The starting design was a helical minibinder of 75 residues, set against a TerB family tellurite resistance protein from Acetobacterium.

Target sequence: MYLSQLDLEEKELFLDLAIYAALANNEFADKEKEIVDAYCIEMGLEKSSYEPKLELEAVLDRISKKCTKVELNMIIVEILALVRSDDTYDSLEEAFVEKIHHAFDISDEKLERIYGAINQLTSAYATLNGVIQE

Starting binder sequence: SESLIEFAEIVINQIDDGSPIAINLLIRFLDLIAKEDDPEYREAGQEIFAAMGRDMERARELLEELLELMKRKSQ

A model of the two together, with the target as the first chain:
């Protein structure tokens, strides 16, 4: 399942959620803006203004009611990867993830499996960079 | 396309920044490349994917080569 397979409303809701996830990373820096730009390219959307169109609670409610289970799972994976895009994981990011966890009714076991997969990718990358820097 | 060139540039920037999401973005880029109707792009994408599992520095170099190929074909 790819982001390009979402319908237009779902793509715009995902983009809003991605903007909120980038804001939870504390600055919405150039790095996060590039990631949002890549999502727009994949989804065939015009360049983002980097401002959400809806309030976060409305975005979460509409995603949870509109998206299929598979679409929800894909959105969760992408958003959690975005939240984990730097080394910091603070109380703002944790609170954001808790809102998603609650709104999408994702089991603790599934959430842990997703984090485990993201951490495995991150650890592999960090290990290789450590060897290069030696 | 121009959009694929921009995407590849974004991936390279995220790799150079050491961003953990760079691997995820590279995988998404390779999925886009696999759908292209250009065998050189598909072959390059397969080489990058194979390198990812062993050597991210090599994968980055191959991505740079693909980026240059895409720029030449877009002229």
């Amino acid at each position: 399942m790819y982001l390009s397979q979402l319908d237009l409303e779902e793509k715009e809701l995902f983009l809003d959620l991605a903007i909120y996830a980038a804001l939870a990373n504390n600055e919405f820096a150039d790095k996060e803006k590039e990631i949002v730009d890549a999502y727009c390219i994949e989804m065939g959307l015009e360049k983002s203004s980097y401002e959400p169109k809806l309030e976060l609670e409305a975005v979460l409610d509409r995603i949870s009611k509109k998206c299929t289970k598979v679409e929800l799972n894909m959105i969760i994976v992408e958003i959690l990867a975005l939240v984990r895009s730097d080394d910091t994981y603070d109380s703002l990011e944790e609170a954001f993830v808790e809102k998603i966890h609650h709104a999408f009714d994702i089991s603790d076991e599934k959430l842990e499996r997703i984090y485990g997969a993201i951490n495995q990718l991150t650890s592999a990358y960090a290990t290789l960079n450590g060897v290069i820097q030696e | 396309s121009e959009s694929l060139i921009e995407f590849a540039e974004i991936v390279i920037n995220q790799i150079d920044d050491g961003s953990p999401i760079a691997i995820n973005l590279l995988i998404r880029f390779l999925d886009l490349i696999a759908k292209e109707d250009d065998p050189e792009y598909r072959e390059a994408g397969q080489e990058i994917f194979a390198a990812m599992g062993r050597d991210m520095e090599r994968a980055r170099e191959l991505l740079e080569e693909l980026l240059e190929l895409m720029k030449r074909k877009s002229q």

The binder's first helix lay along the target's Lys31 to Ile41, while its second reached Glu42, Glu78 and Leu121 and its fourth touched Tyr125. All structures here were modeled, so every effect on binding is a prediction, not a measurement.

The first variant combined I10Y and N13R in the first helix, where Ile10 had rested on target Glu34, Asp37 and Ala38, and Asn13 had hydrogen-bonded to Glu34. With both replacements, the binder's predicted hold loosened. No reliable placement emerged, perhaps because tyrosine crowded the target helix, and the starting design remained the current lead.

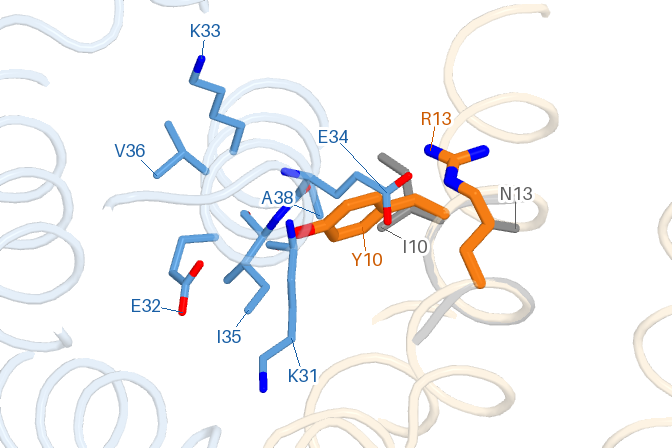
I10Y and N13R laid onto the earlier pose, with old side chains gray, new ones orange and target residues, including Glu34 and Ala38, blue. The close-ups each come from a single predicted structure, whose polar contacts are dashed; the discussion ignores those that don't recur across predictions.

Next came S3P, I23L and S74A. Ser3 had grazed target Ile41, Ile23 had packed against Leu121 and Tyr125, and Ser74 had lacked a steady partner. This variant gained predicted affinity and became the current lead. Pro3 still grazed Ile41, Leu23 only brushed Leu121 and Ala74 stayed free, so the contacts did not explain the gain.

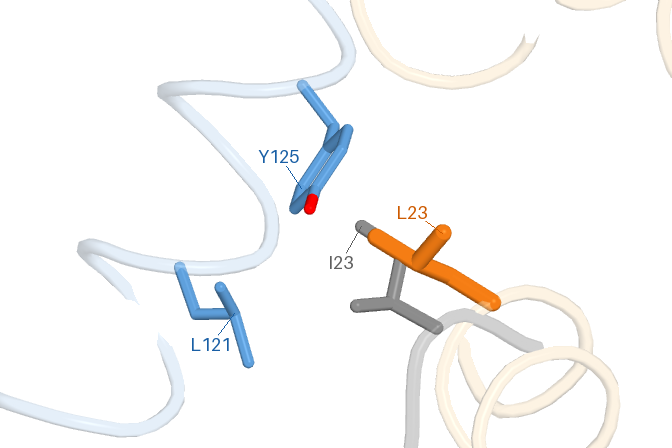
I23L beside target Leu121 and Tyr125.

F7W, P20T and D55Y altered Phe7, which lay against target Ala38 and Ile41, and two loop residues: Pro20, on target Ser85, and Asp55, just reaching Asn129. They left the modeled hold far looser than the current lead's. The binding arrangement became uncertain; an oversized indole or the loss of proline's rigidity could have contributed.

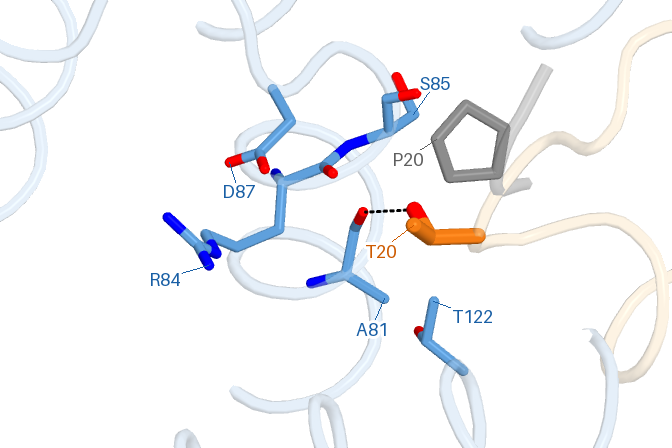
P20T near target Ala81, Ser85 and Thr122.

I21V, N24T and L32I all fell in the second helix. Ile21 had contacted target Ile35, Leu82 and Ser85, Asn24 had brushed Glu78, and Leu32 had leaned on Glu42. With these in place, predicted binding fell. The variant had no dependable pose, but all three new residues were beta-branched, a shape that may have strained the helix.

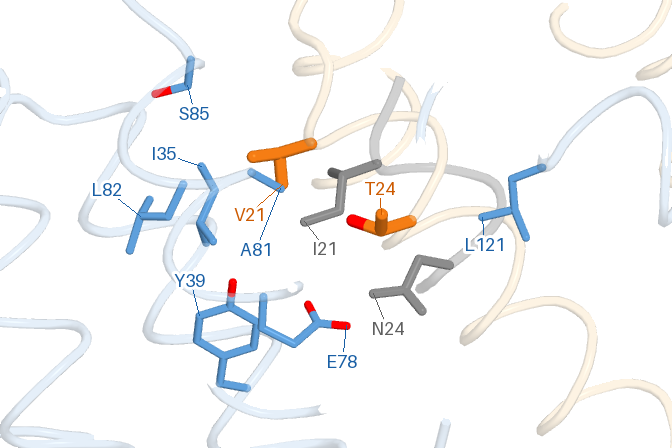
I21V and N24T among target Ile35, Glu78, Leu82 and Ser85.

I21M alone changed the same isoleucine, seated among target Ile35, Leu82 and Ser85. Introducing it gave much tighter computed binding, and it was carried forward. Met21 kept the contact with Ile35 and reached target Ala81. Its flexible, unbranched chain probably fitted this largely nonpolar patch better than a branched one.

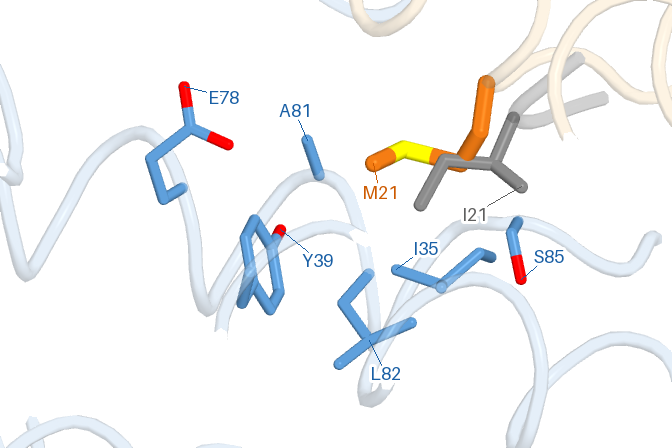
I21M among target Ile35, Ala81, Leu82 and Ser85.

The following variant carried M21F, N24I and M56Y. In the current lead, Met21 touched target Ile35 and Ala81, Asn24 hydrogen-bonded to Glu78, and Met56 lay on Tyr125. Applied together, the replacements were predicted to disfavor binding strongly. Phe21 added target Leu82 and Ser85, Tyr56 added Leu128 and Ile132, and Ile24 exchanged the hydrogen bond for contact with Leu121. Touching more residues did not help, possibly because the rigid rings fitted poorly or Glu78 lost a polar partner.

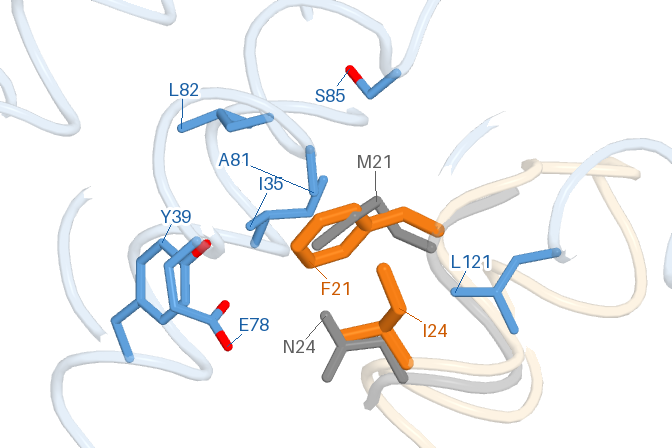
M21F and N24I near target Ile35, Glu78, Ala81 and Leu121.

F7H and L25Y replaced Phe7, which covered target Ala38 and Ile41, and Leu25, which skimmed Ile35 and Ala38. With this pair, the predicted hold loosened greatly. No trustworthy pose remained. Histidine may have been too polar for the patch, or tyrosine too large for the space beside it.

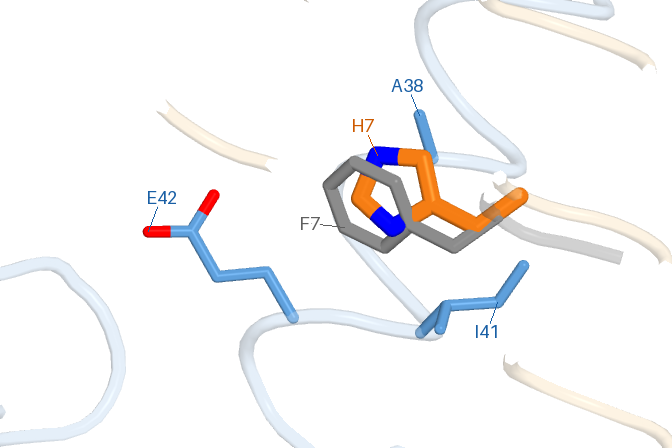
F7H beside target Ala38, Ile41 and Glu42.

E6S, Q14G and G18Y came together. Glu6 had touched target Ile41 near the like-charged Asp37, and Gly18 had grazed Tyr125 and Asn129. Gln14 had packed against target Ile35 while hydrogen-bonding to Glu34 and the Lys31 backbone. The variant lost much of its predicted affinity and could not be placed with confidence. Glycine offered none of glutamine's side-chain bonds and tends to destabilize helices, making Q14G a plausible contributor.

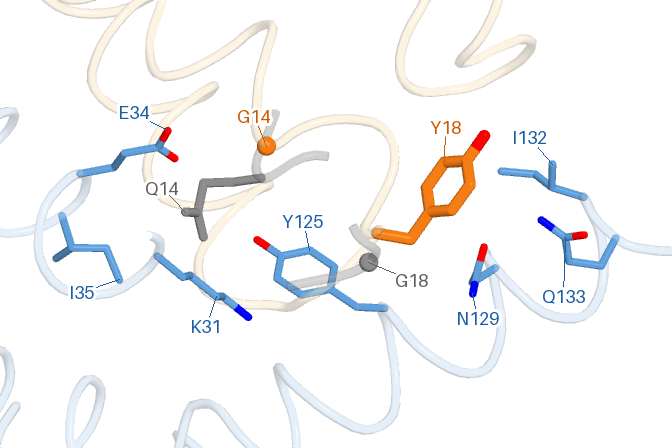
Q14G and G18Y with target Lys31, Glu34, Tyr125 and Asn129.

Q14Y, N24K and L32K changed the same glutamine, along with Asn24, bonded to target Glu78, and Leu32, resting on Glu42. They left the computed hold much looser, with no settled pose. Lysines near glutamates might have seemed complementary, but any attraction was apparently outweighed, perhaps by disruption of the hydrogen bonds at binder position 14.

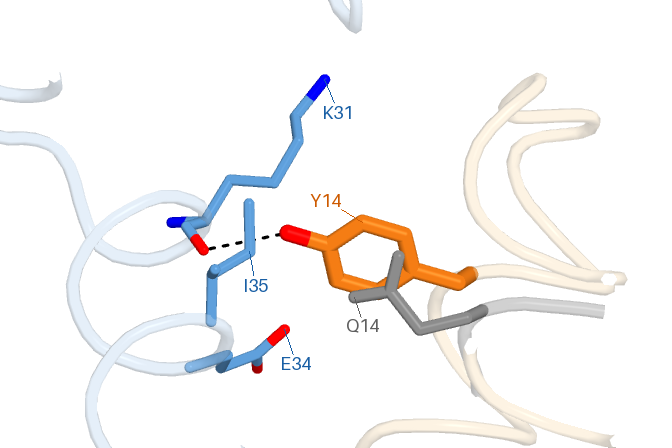
Q14Y beside target Lys31, Glu34 and Ile35.

G18V and S19D lay in the loop after the first helix, where Gly18 lightly touched target Tyr125 and Asn129, and Ser19 brushed Lys31 and Tyr125. With both in place, modeled binding fell. Yet Val18 packed against Tyr125, binder Asp19 and Asp17 formed salt bridges to Lys31, and Met21 reached target Tyr39. These contacts did not account for the decline; the loop may have needed glycine's backbone freedom.

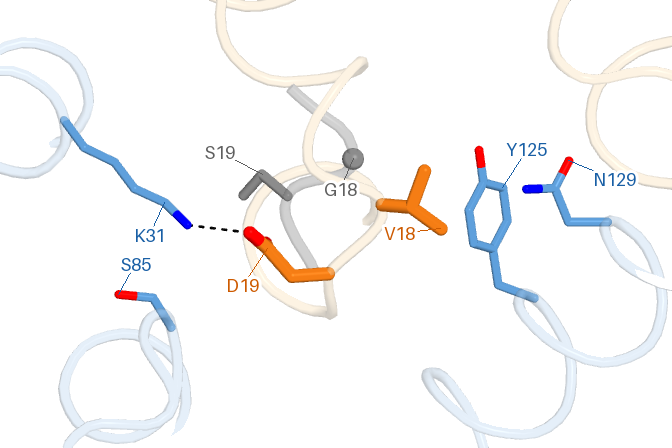
S19D and G18V near target Lys31, Tyr125 and Asn129.

N24D and E57R replaced Asn24, the hydrogen-bond partner of target Glu78, and Glu57, which scarcely reached Ile132 from the fourth helix. Introducing them produced tighter predicted binding, and both joined the current lead. Arg57 packed against Ile132, presumably through its long aliphatic stem, whereas Asp24 sat near the like charge of Glu78. The packing may have outweighed the repulsion, but neither replacement was tested alone.

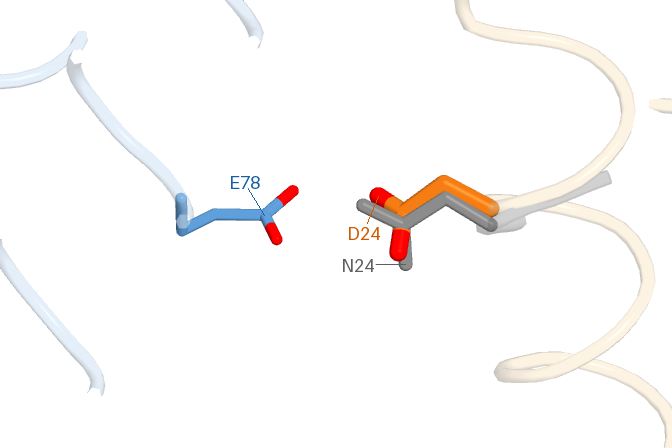
N24D beside target Glu78.

I10F and L23F put rings in place of Ile10, on target Glu34, Asp37 and Ala38, and Leu23, now resting on Leu121. Applied to the current lead, they strongly disfavored modeled binding and left the pose unresolved. Together with the earlier variant containing I10Y, this suggested limited room at binder position 10.

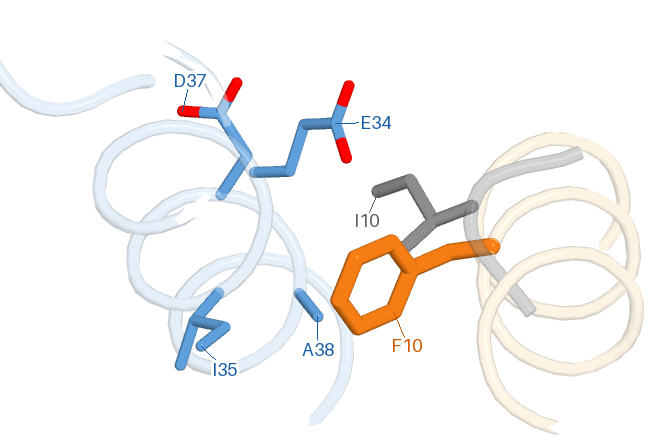
I10F against target Glu34, Ile35, Asp37 and Ala38.

N13R then returned alone, replacing the asparagine that hydrogen-bonded to target Glu34. With it, the predicted hold was essentially unchanged, and it was not kept. Arg13 lay against Glu34 and formed a salt bridge, apparently an even trade. This pointed to I10Y as the likelier liability in the first variant, although the background had since changed.

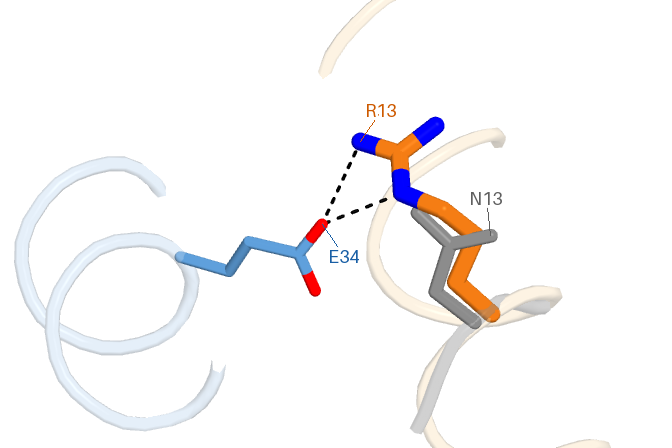
N13R beside target Glu34.

D17G and R57P changed Asp17, which had no lasting target contact, and Arg57, which lay on target Ile132. The variant roughly kept its predicted affinity and was not adopted. Gly17 stayed unengaged and Pro57 still packed against Ile132, suggesting that this contact did not need a positive charge.

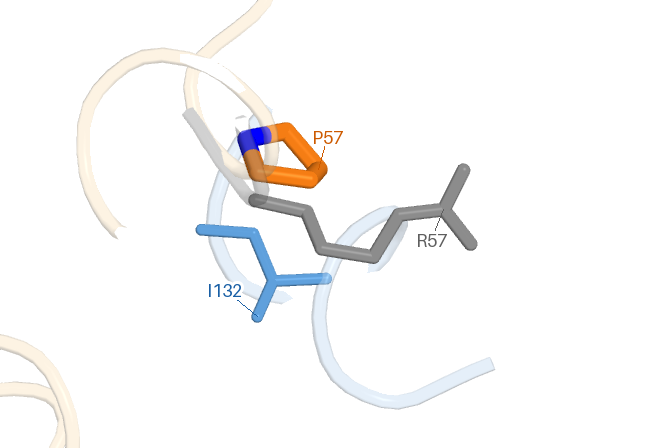
R57P beside target Ile132.

F7M and Q14R replaced the ring on target Ala38 and Ile41 and the glutamine spanning target Lys31, Glu34 and Ile35. They left the expected hold far looser than the current lead's. Met7 retained only Ile41. Arg14 touched Lys31 and formed a salt bridge with Glu34, but lost the backbone hydrogen bond and the Ile35 contact. Charge pairing seemingly could not make up for the poorer fit.

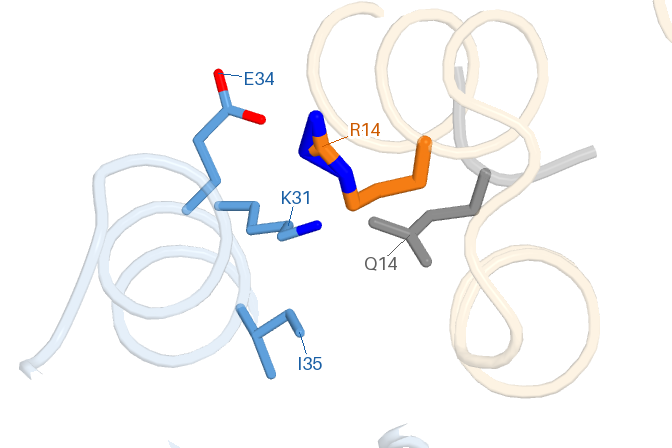
Q14R among target Lys31, Glu34 and Ile35.

E9R reversed the charge of Glu9, a first-helix residue without a regular target partner. With it in place, computed binding stayed about level, and the current lead stood. Arg9 found no partner either, which probably explained the indifference.

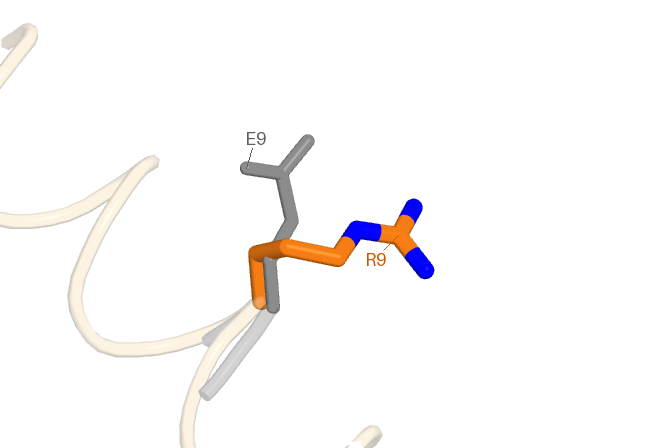
E9R, with no target residue close enough to be drawn.

E6K, Q14E and M56A altered Glu6, on target Ile41 near Asp37; Gln14, bonded to Lys31 and Glu34; and Met56, by now on Ile132. Introducing them gave much looser predicted binding. Lys6 and Glu14 formed salt bridges with target Asp37 and Lys31, respectively, but also approached like charges on Lys47 and Glu34. Ala56 touched target Leu128 and Ile132, while Ile10 lost Asp37. Repulsion and the loss of glutamine's hydrogen-bond donor probably contributed.

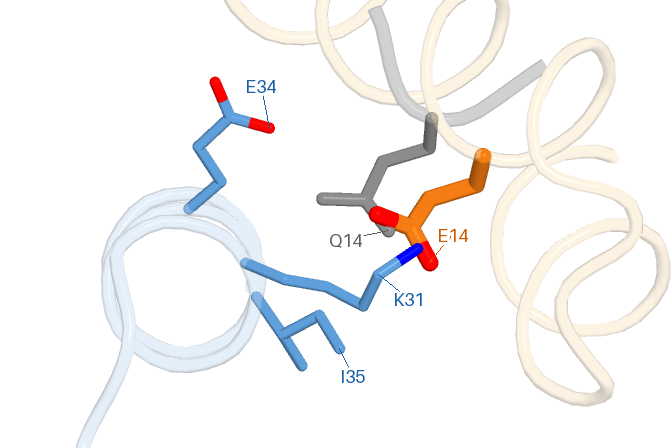
Q14E among target Lys31, Glu34 and Ile35.

N13R was also paired with F49D. Asn13 had bonded to target Glu34, while Phe49, in the third helix, had made no persistent target contact. Applied to the current lead, the pair was about neutral for predicted binding and was not retained. Arg13 again formed its salt bridge and binder Leu25 settled against target Ile35. Asp49 remained off the interface, which may explain why so drastic a change mattered little.

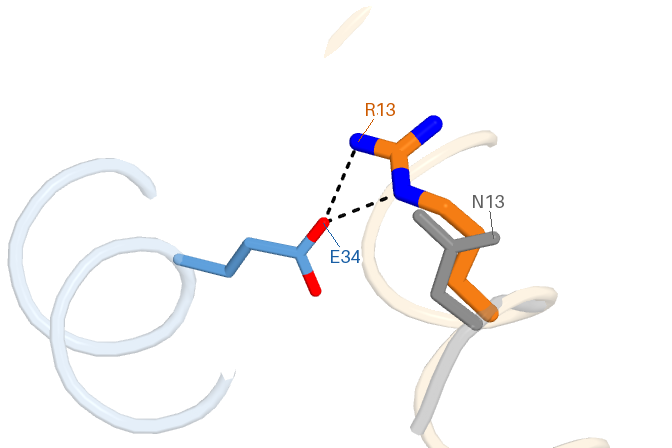
N13R next to target Glu34.

The best design overall carried S3P, I21M, I23L, N24D, E57R and S74A. It had a confidently modeled interface and was predicted to bind far better than the starting design.

Final binder sequence: SEPLIEFAEIVINQIDDGSPMALDLLIRFLDLIAKEDDPEYREAGQEIFAAMGRDMRRARELLEELLELMKRKAQ

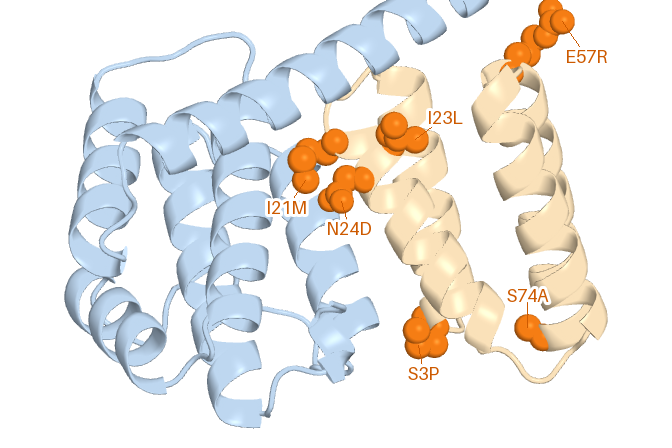
The whole final complex, with the target pale blue, the binder pale orange and side chains that differ from the start as orange spheres.

For this target, the predictions most clearly favored a flexible, nonpolar methionine at binder position 21, against target Ile35, Ala81 and Ser85. Along the first helix they favored Phe7 over target Ala38 and Ile41, a compact aliphatic Ile10, and a neutral amide, Gln14, bonded to target Glu34 and the Lys31 backbone. Every variant that altered one of those three fared worse, though always alongside other replacements. Position 13 accepted either asparagine or arginine opposite target Glu34.

Elsewhere, the favored interface placed Pro20, Ala22 and Leu23 on target Ser85, Tyr125 and Leu121, respectively, Asp31 on Tyr2 and Leu32 on Glu42. Target Ile132 was covered by Met56 and either arginine or proline at binder position 57. Binder Arg28, never varied, formed salt bridges with target Glu42 and Glu78, and Asp24 was tolerated near Glu78 despite its charge. The predictions argued against variants with aromatic rings at binder positions 10 or 21, larger residues in place of Gly18, or salt bridges gained at the expense of Gln14's hydrogen bonds.